Designing a minibinder against an MmcQ/YjbR family protein

The target is an MmcQ/YjbR family DNA-binding protein from Bacteroidota.

Target sequence: MTSYDFIIDLLYPLELRQRKMFGVDAYYIEDKMVFALREKNHNIIDNGIWIATTKQHHQKLKHTFKTIKPIETIGIKSWLMLPASSDIFEYEVQLLVHLIRMRSPLIGIIPKSQISKK

Starting binder sequence: SKKKKKIKKIRDRIYDFAKINAEDLEEMTKEDLEKIVKILAEEEELDLEDLDIEEFFKELLEFVSKYDDELGKKVKKILQ

Backbone model:
């Protein structure tokens, strides 16, 4: 459980699946990975909500979210994040929830299916 | 051994990332990937002294290429 678990409550009754991915707690709605939650005691500048997205959506996301920023401590360039240190973090999390409920194409990535052995 | 299991877990986590974020692989440098490996090693509590980064990259490339030729080509490009 993280300090950001209120986003899960805000998404009720949408069914979320959780999987640990790349050092973060990733969440799916159906087959679409939508966000990850990060709360660690190191590299705290990247603590917050990591938004699964692609570079083509970055301009619209930066227009929509005032505090959205790139993930700084690792070489992931396609995702963006909402920093937990922001004074408006909870407001912007509610906006993110709105986009997820609307099934906005700005939010989420469908992972490749599991690869069968050759 | 405990060290080999941690190294394998780091490999598996990078492969899972690659499957989801193939776009990042096309722009990633070897330095970017090395930084990710080191961050994952810290999270898995693996001493960096126990991690041979060049051998890890060789084994990562062999692993990814075995299961996904397209991803393997992208990883190979990063490691050149």
């Amino acid at each position: 459980m993280t300090s950001y678990d209120f986003i899960i409550d805000l998404l009720y009754p949408l069914e979320l699946r959780q999987r640990k991915m790349f050092g973060v707690d990733a969440y799916y709605i159906e087959d679409k990975m939508v966000f990850a939650l990060r709360e660690k005691n190191h590299n705290i500048i990247d603590n917050g909500i990591w938004i699964a997205t692609t570079k083509q959506h970055h301009q619209k996301l930066k227009h929509t979210f005032k505090t959205i920023k790139p993930i700084e401590t690792i070489g992931i360039k396609s995702w963006l994040m909402l920093p937990a240190s922001s004074d408006i973090f909870e407001y912007e999390v509610q906006l993110l929830v709105h986009l997820i409920r609307m099934r906005s194409p700005l939010i989420g990535i469908i992972p490749k299916s599991q690869i069968s052995k050759k | 051994s405990k060290k080999k299991k941690k190294i394998k877990k780091i490999r598996d986590r990078i492969y899972d990332f690659a499957k989801i974020n193939a776009e990042d692989l096309e722009e990633m440098t070897k330095e970017d990937l090395e930084k990710i490996v080191k961050i994952l090693a810290e999270e898995e509590e693996l001493d960096l002294e126990d991690l041979d980064i060049e051998e890890f990259f060789k084994e990562l490339l062999e692993f990814v290429s075995k299961y996904d030729d397209e991803l393997g080509k992208k990883v190979k490009k990063i490691l050149q």

Every structure and binding outcome described here is predicted by computer rather than measured.

What does D16E+K19Q, in the binder's first helix, do to the starting design?

Result: Predicted affinity is essentially unchanged. Neither sequence can be placed reliably on the target, so there are no contacts to compare. The starting design remains the parent, the best design so far and the basis of the next mutant.

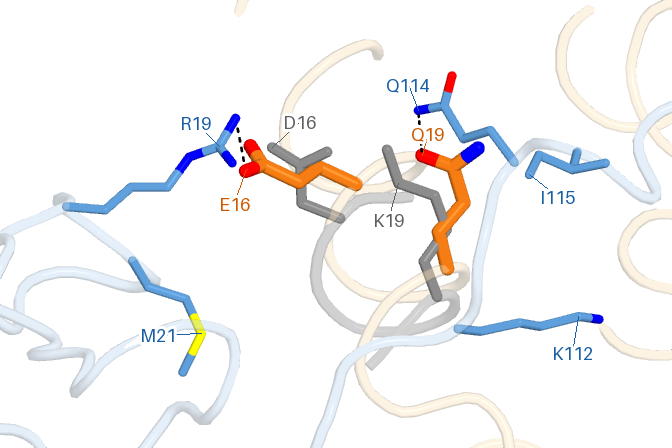
D16E+K19Q near target Arg19, Met21 and Lys112, with old side chains in gray, new ones in orange and target residues in blue. Each close-up shows one of several predicted models, with close polar atoms joined by dashes; the description keeps to bonds found in a majority of the models.

Does L71I, which moves a side-chain branch in the fifth helix, make a difference?

Result: The mutant is expected to be a stronger binder and becomes the parent. It now has a credible position on the target, but Ile71 makes no lasting contact there, so the contacts leave the gain unexplained.

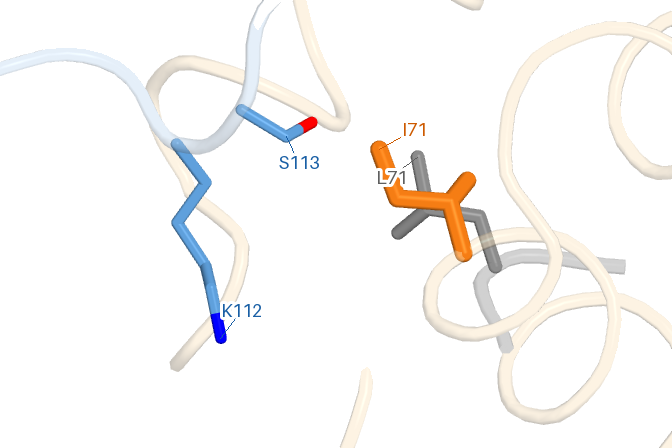
L71I, with target Lys112 and Ser113.

What happens when N21K puts a positive charge in the loop after the first helix?

Result: Predicted affinity decreases sharply. The parent's Asn21 hydrogen-bonds to target Trp79, whereas the mutant has no dependable placement. A charge may be poorly tolerated beside this aromatic residue.

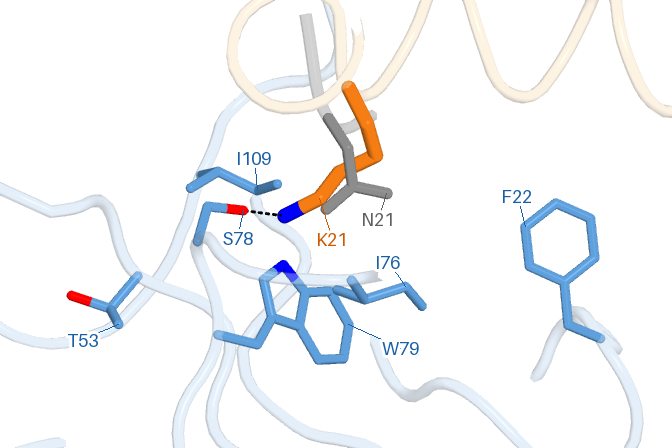
N21K among target Phe22, Ile76 and Trp79.

How does an aromatic ring at the same position, N21F, compare?

Result: This is a predicted gain, and the change is kept. Binder Phe21 gives up the hydrogen bond and nestles against target Met21, Phe22, Ile76 and Trp79. Covering this hydrophobic patch is probably worth more than the polar contact it replaces.

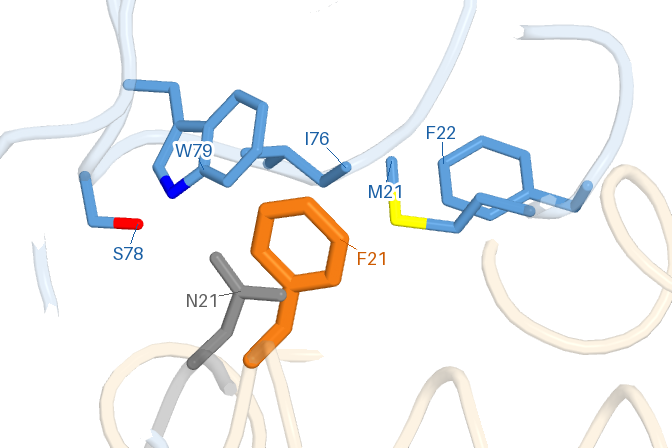
N21F with target Met21, Phe22, Ile76 and Trp79.

What follows when I20A shortens the neighboring side chain, at the end of the first helix?

Result: The mutant is expected to be a weaker binder. The parent's Ile20 rests against target Met21, Met33 and Trp79, while alanine only grazes these and Ile109. Reduced hydrophobic packing is the likely cost, and isoleucine stays.

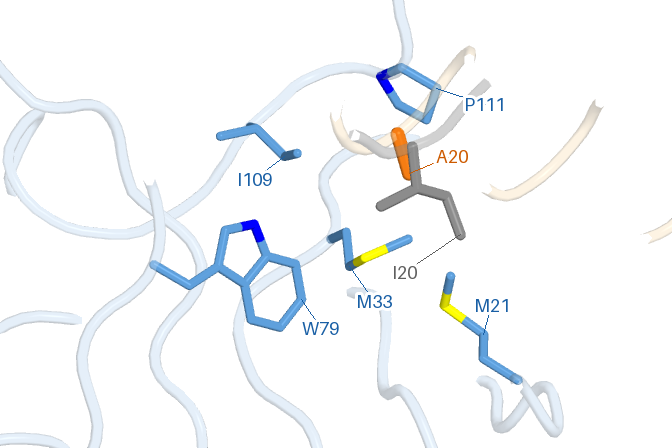
I20A beside target Met21, Met33, Trp79 and Ile109.

Does E54D, a shorter acid in the fourth helix, matter?

Result: Predicted affinity holds steady, and the parent is retained. Neither acid consistently reaches the target. Elsewhere, binder Ile39 picks up contact with target Phe22, without evident benefit.

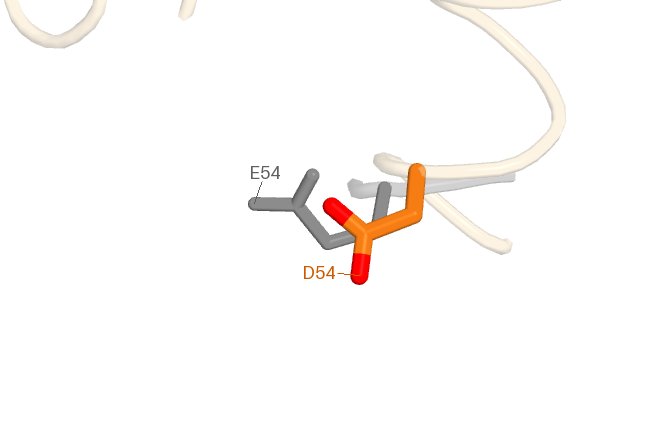
E54D, with no target residue close enough to draw.

What does F21R do in the loop after the first helix?

Result: It brings a large predicted loss. The binder's ring is gone from the hydrophobic patch, and no reliable bound arrangement remains. As with lysine, burying a positive charge here appears costly.

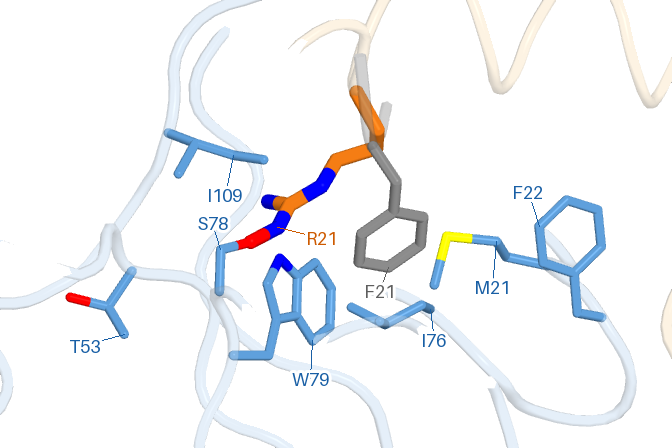
F21R among target Met21, Phe22, Ile76 and Trp79.

How does K19Q+I20T+I71V, spanning the first and fifth helices, fare?

Result: Predicted affinity increases, and all three changes carry forward. Binder Gln19 touches target Ser113, as lysine did, and its backbone now hydrogen-bonds to that of target Lys112. Binder Val71 also meets Lys112. Thr20 keeps only target Met33 of isoleucine's partners, while binder Ile39 and Glu43 settle against target Phe22. The new contacts may outweigh the lost ones, but no single change can be credited.

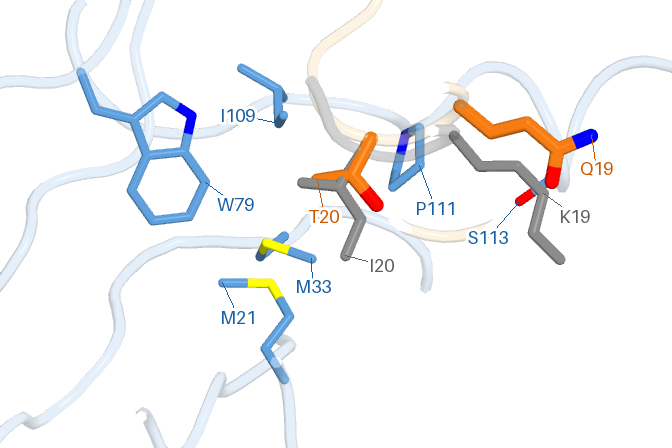
K19Q and I20T near target Met21, Met33, Trp79 and Ser113.

What about D16H+F21I+D24L, which alters the loop and removes an acid from each flanking helix?

Result: A far weaker binder is expected, so the parent stands. In the parent, Asp16 forms a salt bridge with target Arg19, and Phe21 covers the hydrophobic patch. Its Asp24 lies along target Ile76, Lys77 and Ser78, hydrogen-bonding to the backbone of the latter two and to the serine side chain. Leucine's side chain cannot make those bonds. The mutant cannot be placed with confidence, though any of its changes could be responsible.

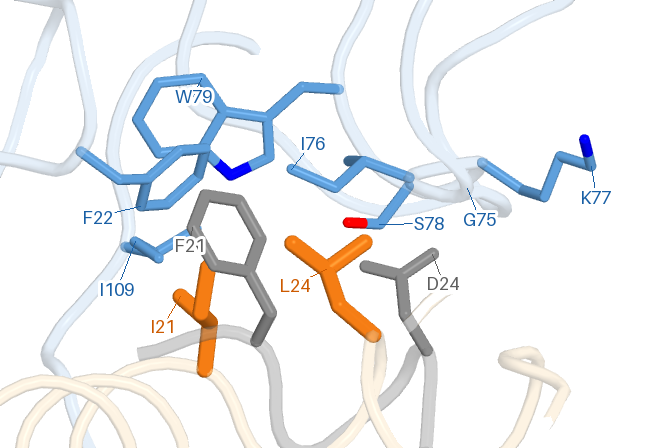
F21I and D24L laid onto the parent's pose, near target Phe22, Ile76, Lys77, Ser78 and Trp79.

What comes of reshaping the first and third helices with F17I+D32A+I36L?

Result: Predicted affinity decreases steeply. Binder residue 17 keeps target Phe22 but loses Ile76, residue 36 keeps target Ile74 but loses Phe22, and residue 32 no longer brushes target Gly75. The binder shifts, its Ile39 and Glu43 leave Phe22, and its Gln19 loses the backbone hydrogen bond. Fresh packing by binder Arg13 and Thr20 does not compensate. Side-chain shape seems to matter around target Phe22, although the individual effects cannot be separated.

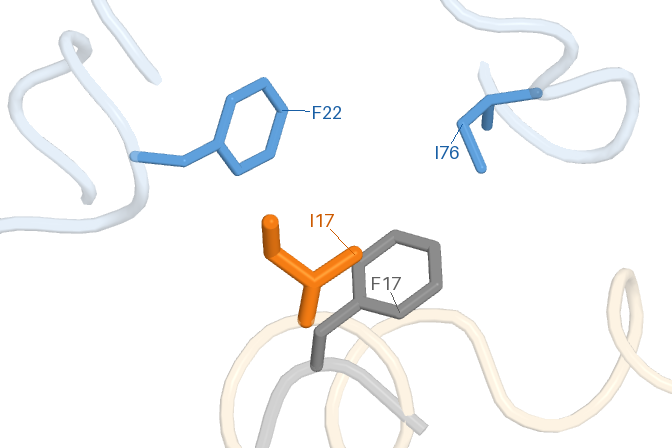
F17I beside target Phe22 and Ile76.

How does adding acids to the first and second helices, K4E+A22E, turn out?

Result: A predicted gain makes this the new parent. Binder Ala22 already touches target Lys112, and Glu22 preserves that contact while adding a salt bridge, though binder Gln19 loses its backbone bond to the lysine. Binder Glu4 has no regular partner on the target. The new charge pair is a plausible cause, but it is not tested alone.

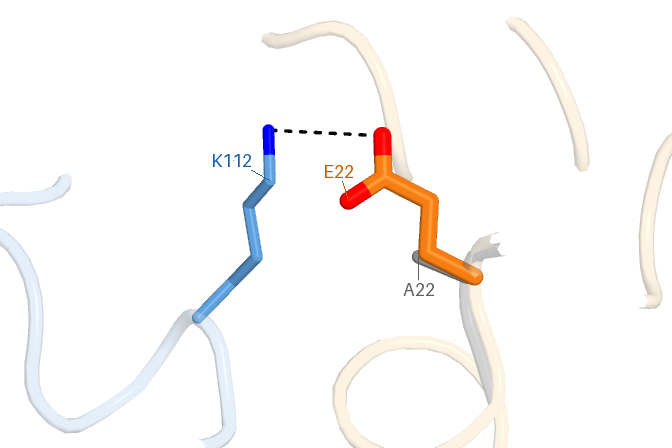
A22E next to target Lys112.

What if D16N+F21N places asparagine in both the first helix and the loop?

Result: The predicted loss is large. Binder residue 16, without a stable contact in this parent, gains hydrogen bonds to target Gln114 and the backbone of Ile115. Binder Asn21 trades its predecessor's hydrophobic packing for a hydrogen bond to target Trp79. Elsewhere, binder Thr20 and Asp68 gain contacts, while Asp24 loses its packing with target Lys77. Given the earlier single changes at position 21, removing the ring is the likeliest cause.

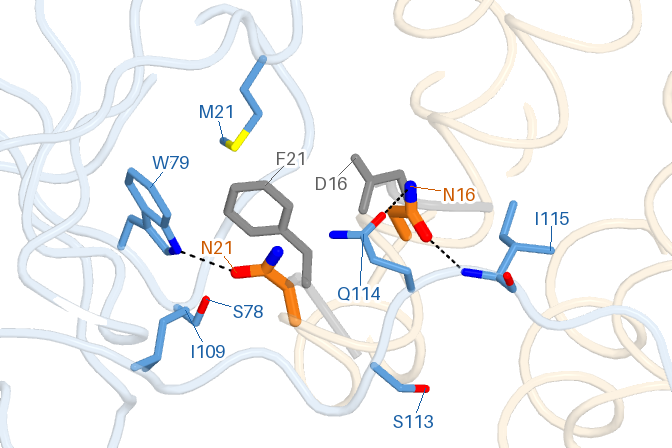
D16N+F21N with target Met21, Trp79, Gln114 and Ile115.

Does a small polar residue in the fifth helix, V71S, alter anything?

Result: The mutant is expected to bind about as well as the parent, which keeps valine. Neither residue holds a contact with the target in this comparison.

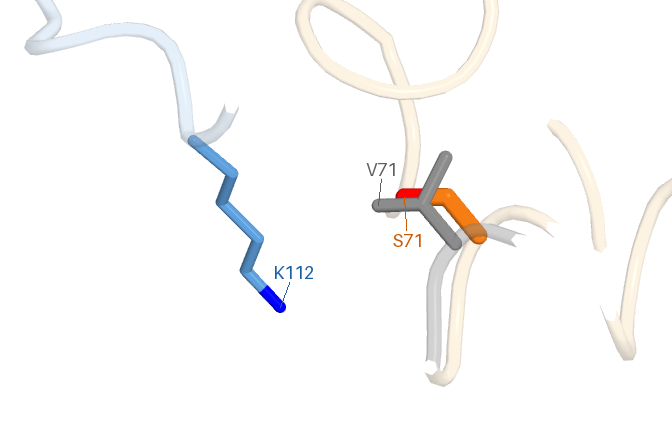
V71S, with target Lys112.

What does reversing a charge in the third helix, E43K, do?

Result: Predicted affinity decreases. The parent's Glu43 leans on target Phe22 and hydrogen-bonds to the backbone of Gly23. Lysine does neither and sits near target Lys40, where like charges probably repel. Binder Ile36 also loses touch with target Phe22.

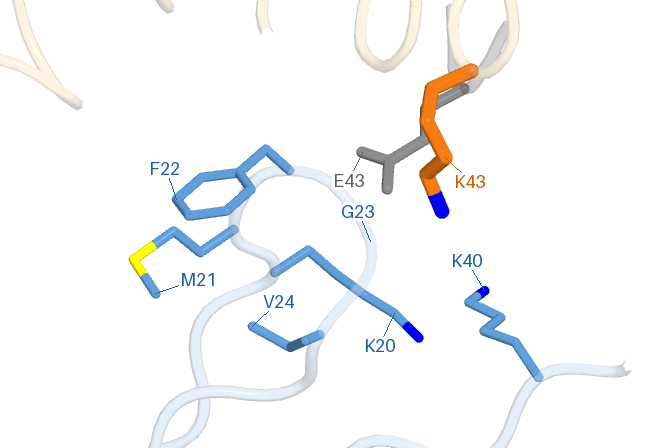
E43K near target Phe22, Gly23 and Lys40.

How does D32N+V71I, in the third and fifth helices, compare with the parent?

Result: It is expected to be a stronger binder, and both changes are adopted. Where binder Asp32 skims target Gly75, Asn32 lies against Ile74, perhaps because a neutral amide suits a hydrophobic neighbor better. Binder Ile71 scarcely reaches target Lys112, but Gln19 now packs against that lysine and Asp68 forms a salt bridge with it. The share due to each change is unknown.

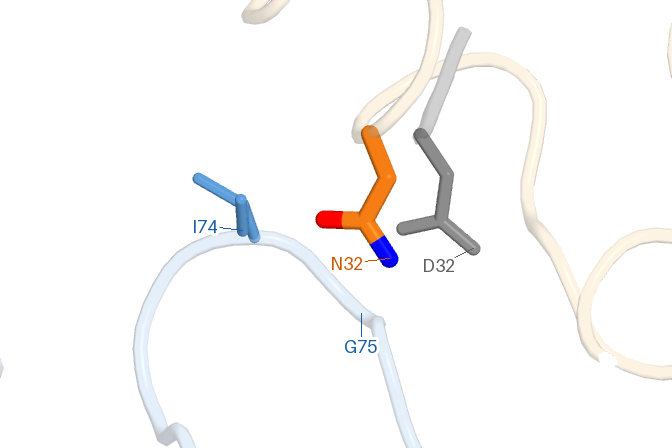
D32N beside target Ile74 and Gly75.

What happens when I39T makes a third-helix residue smaller and more polar?

Result: Predicted affinity decreases greatly. Binder Ile39 presses against target Phe22, whereas threonine has no persistent contact, and binder Asn32 also parts from target Ile74. This single change suggests that nonpolar bulk beside the target's ring is important.

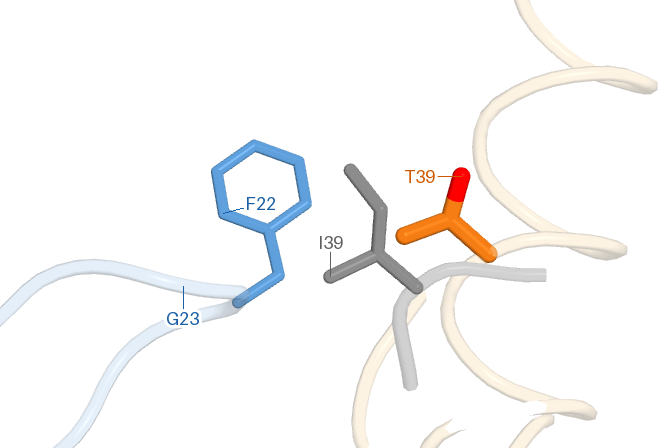
I39T near target Phe22 and Gly23.

And what of E49K, a charge reversal in the loop after the third helix?

Result: No appreciable change in affinity is predicted, and the parent stays. Neither side chain engages the target consistently, which may explain why charge matters less here than at binder position 43.

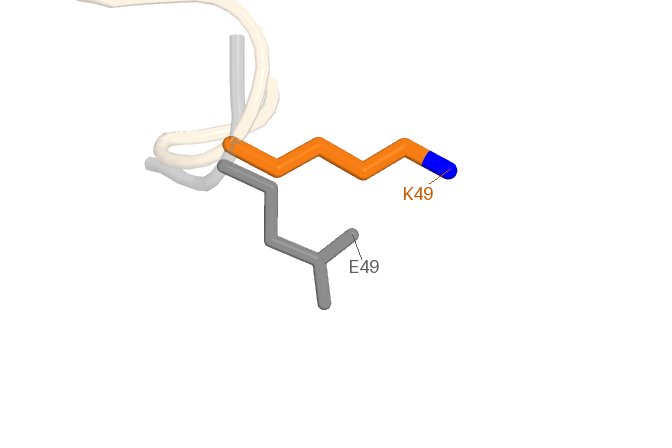
E49K, with no target residue near enough to show.

The best design overall carries K4E+K19Q+I20T+N21F+A22E+D32N+L71I. It has a confidently modelled interface and is expected to be a far stronger binder than the starting design.

Final binder sequence: SKKEKKIKKIRDRIYDFAQTFEEDLEEMTKENLEKIVKILAEEEELDLEDLDIEEFFKELLEFVSKYDDEIGKKVKKILQ

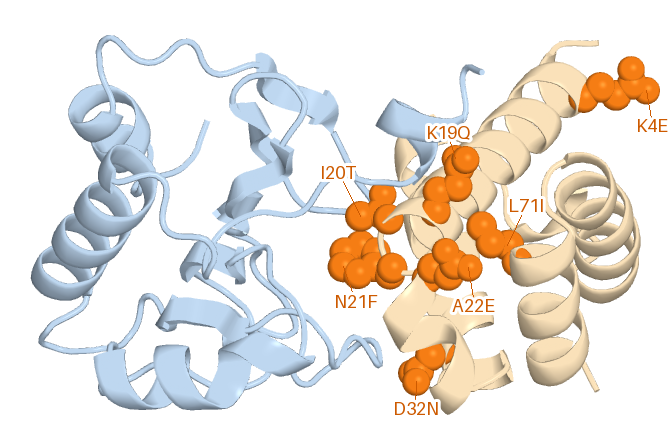
The final complex, with the target in pale blue, the binder in pale orange and side chains that differ from the start as orange spheres.

What, then, does this target want from a binder? The predictions favor a hydrophobic center, with phenylalanine at binder position 21 covering target Met21, Phe22, Ile76 and Trp79. Binder Phe17, Ile36, Ile39 and Leu40 surround target Phe22, and among these Ile39 has the most direct support. At binder position 20, isoleucine is favored over alanine, while threonine is accepted alongside other changes.

Around that center, the predictions favor polar side chains with matching partners. Binder Asp24 bonds to the target loop at Lys77 and Ser78, binder Glu43 bonds to the backbone of target Gly23, and the binder's neutral Asn32 meets target Ile74. Other binder acids pair with target bases: Glu22 and Asp68 with Lys112, Asp16 with Arg19, and Glu27 with Lys55, though none of these pairs is tested alone.

The predictions argue against a positive or small polar residue at binder position 21, threonine at 39, lysine at 43, and combined changes that disturb the packing around target Phe22. They show little to gain from the changes tried at binder positions 49 and 54, away from the interface.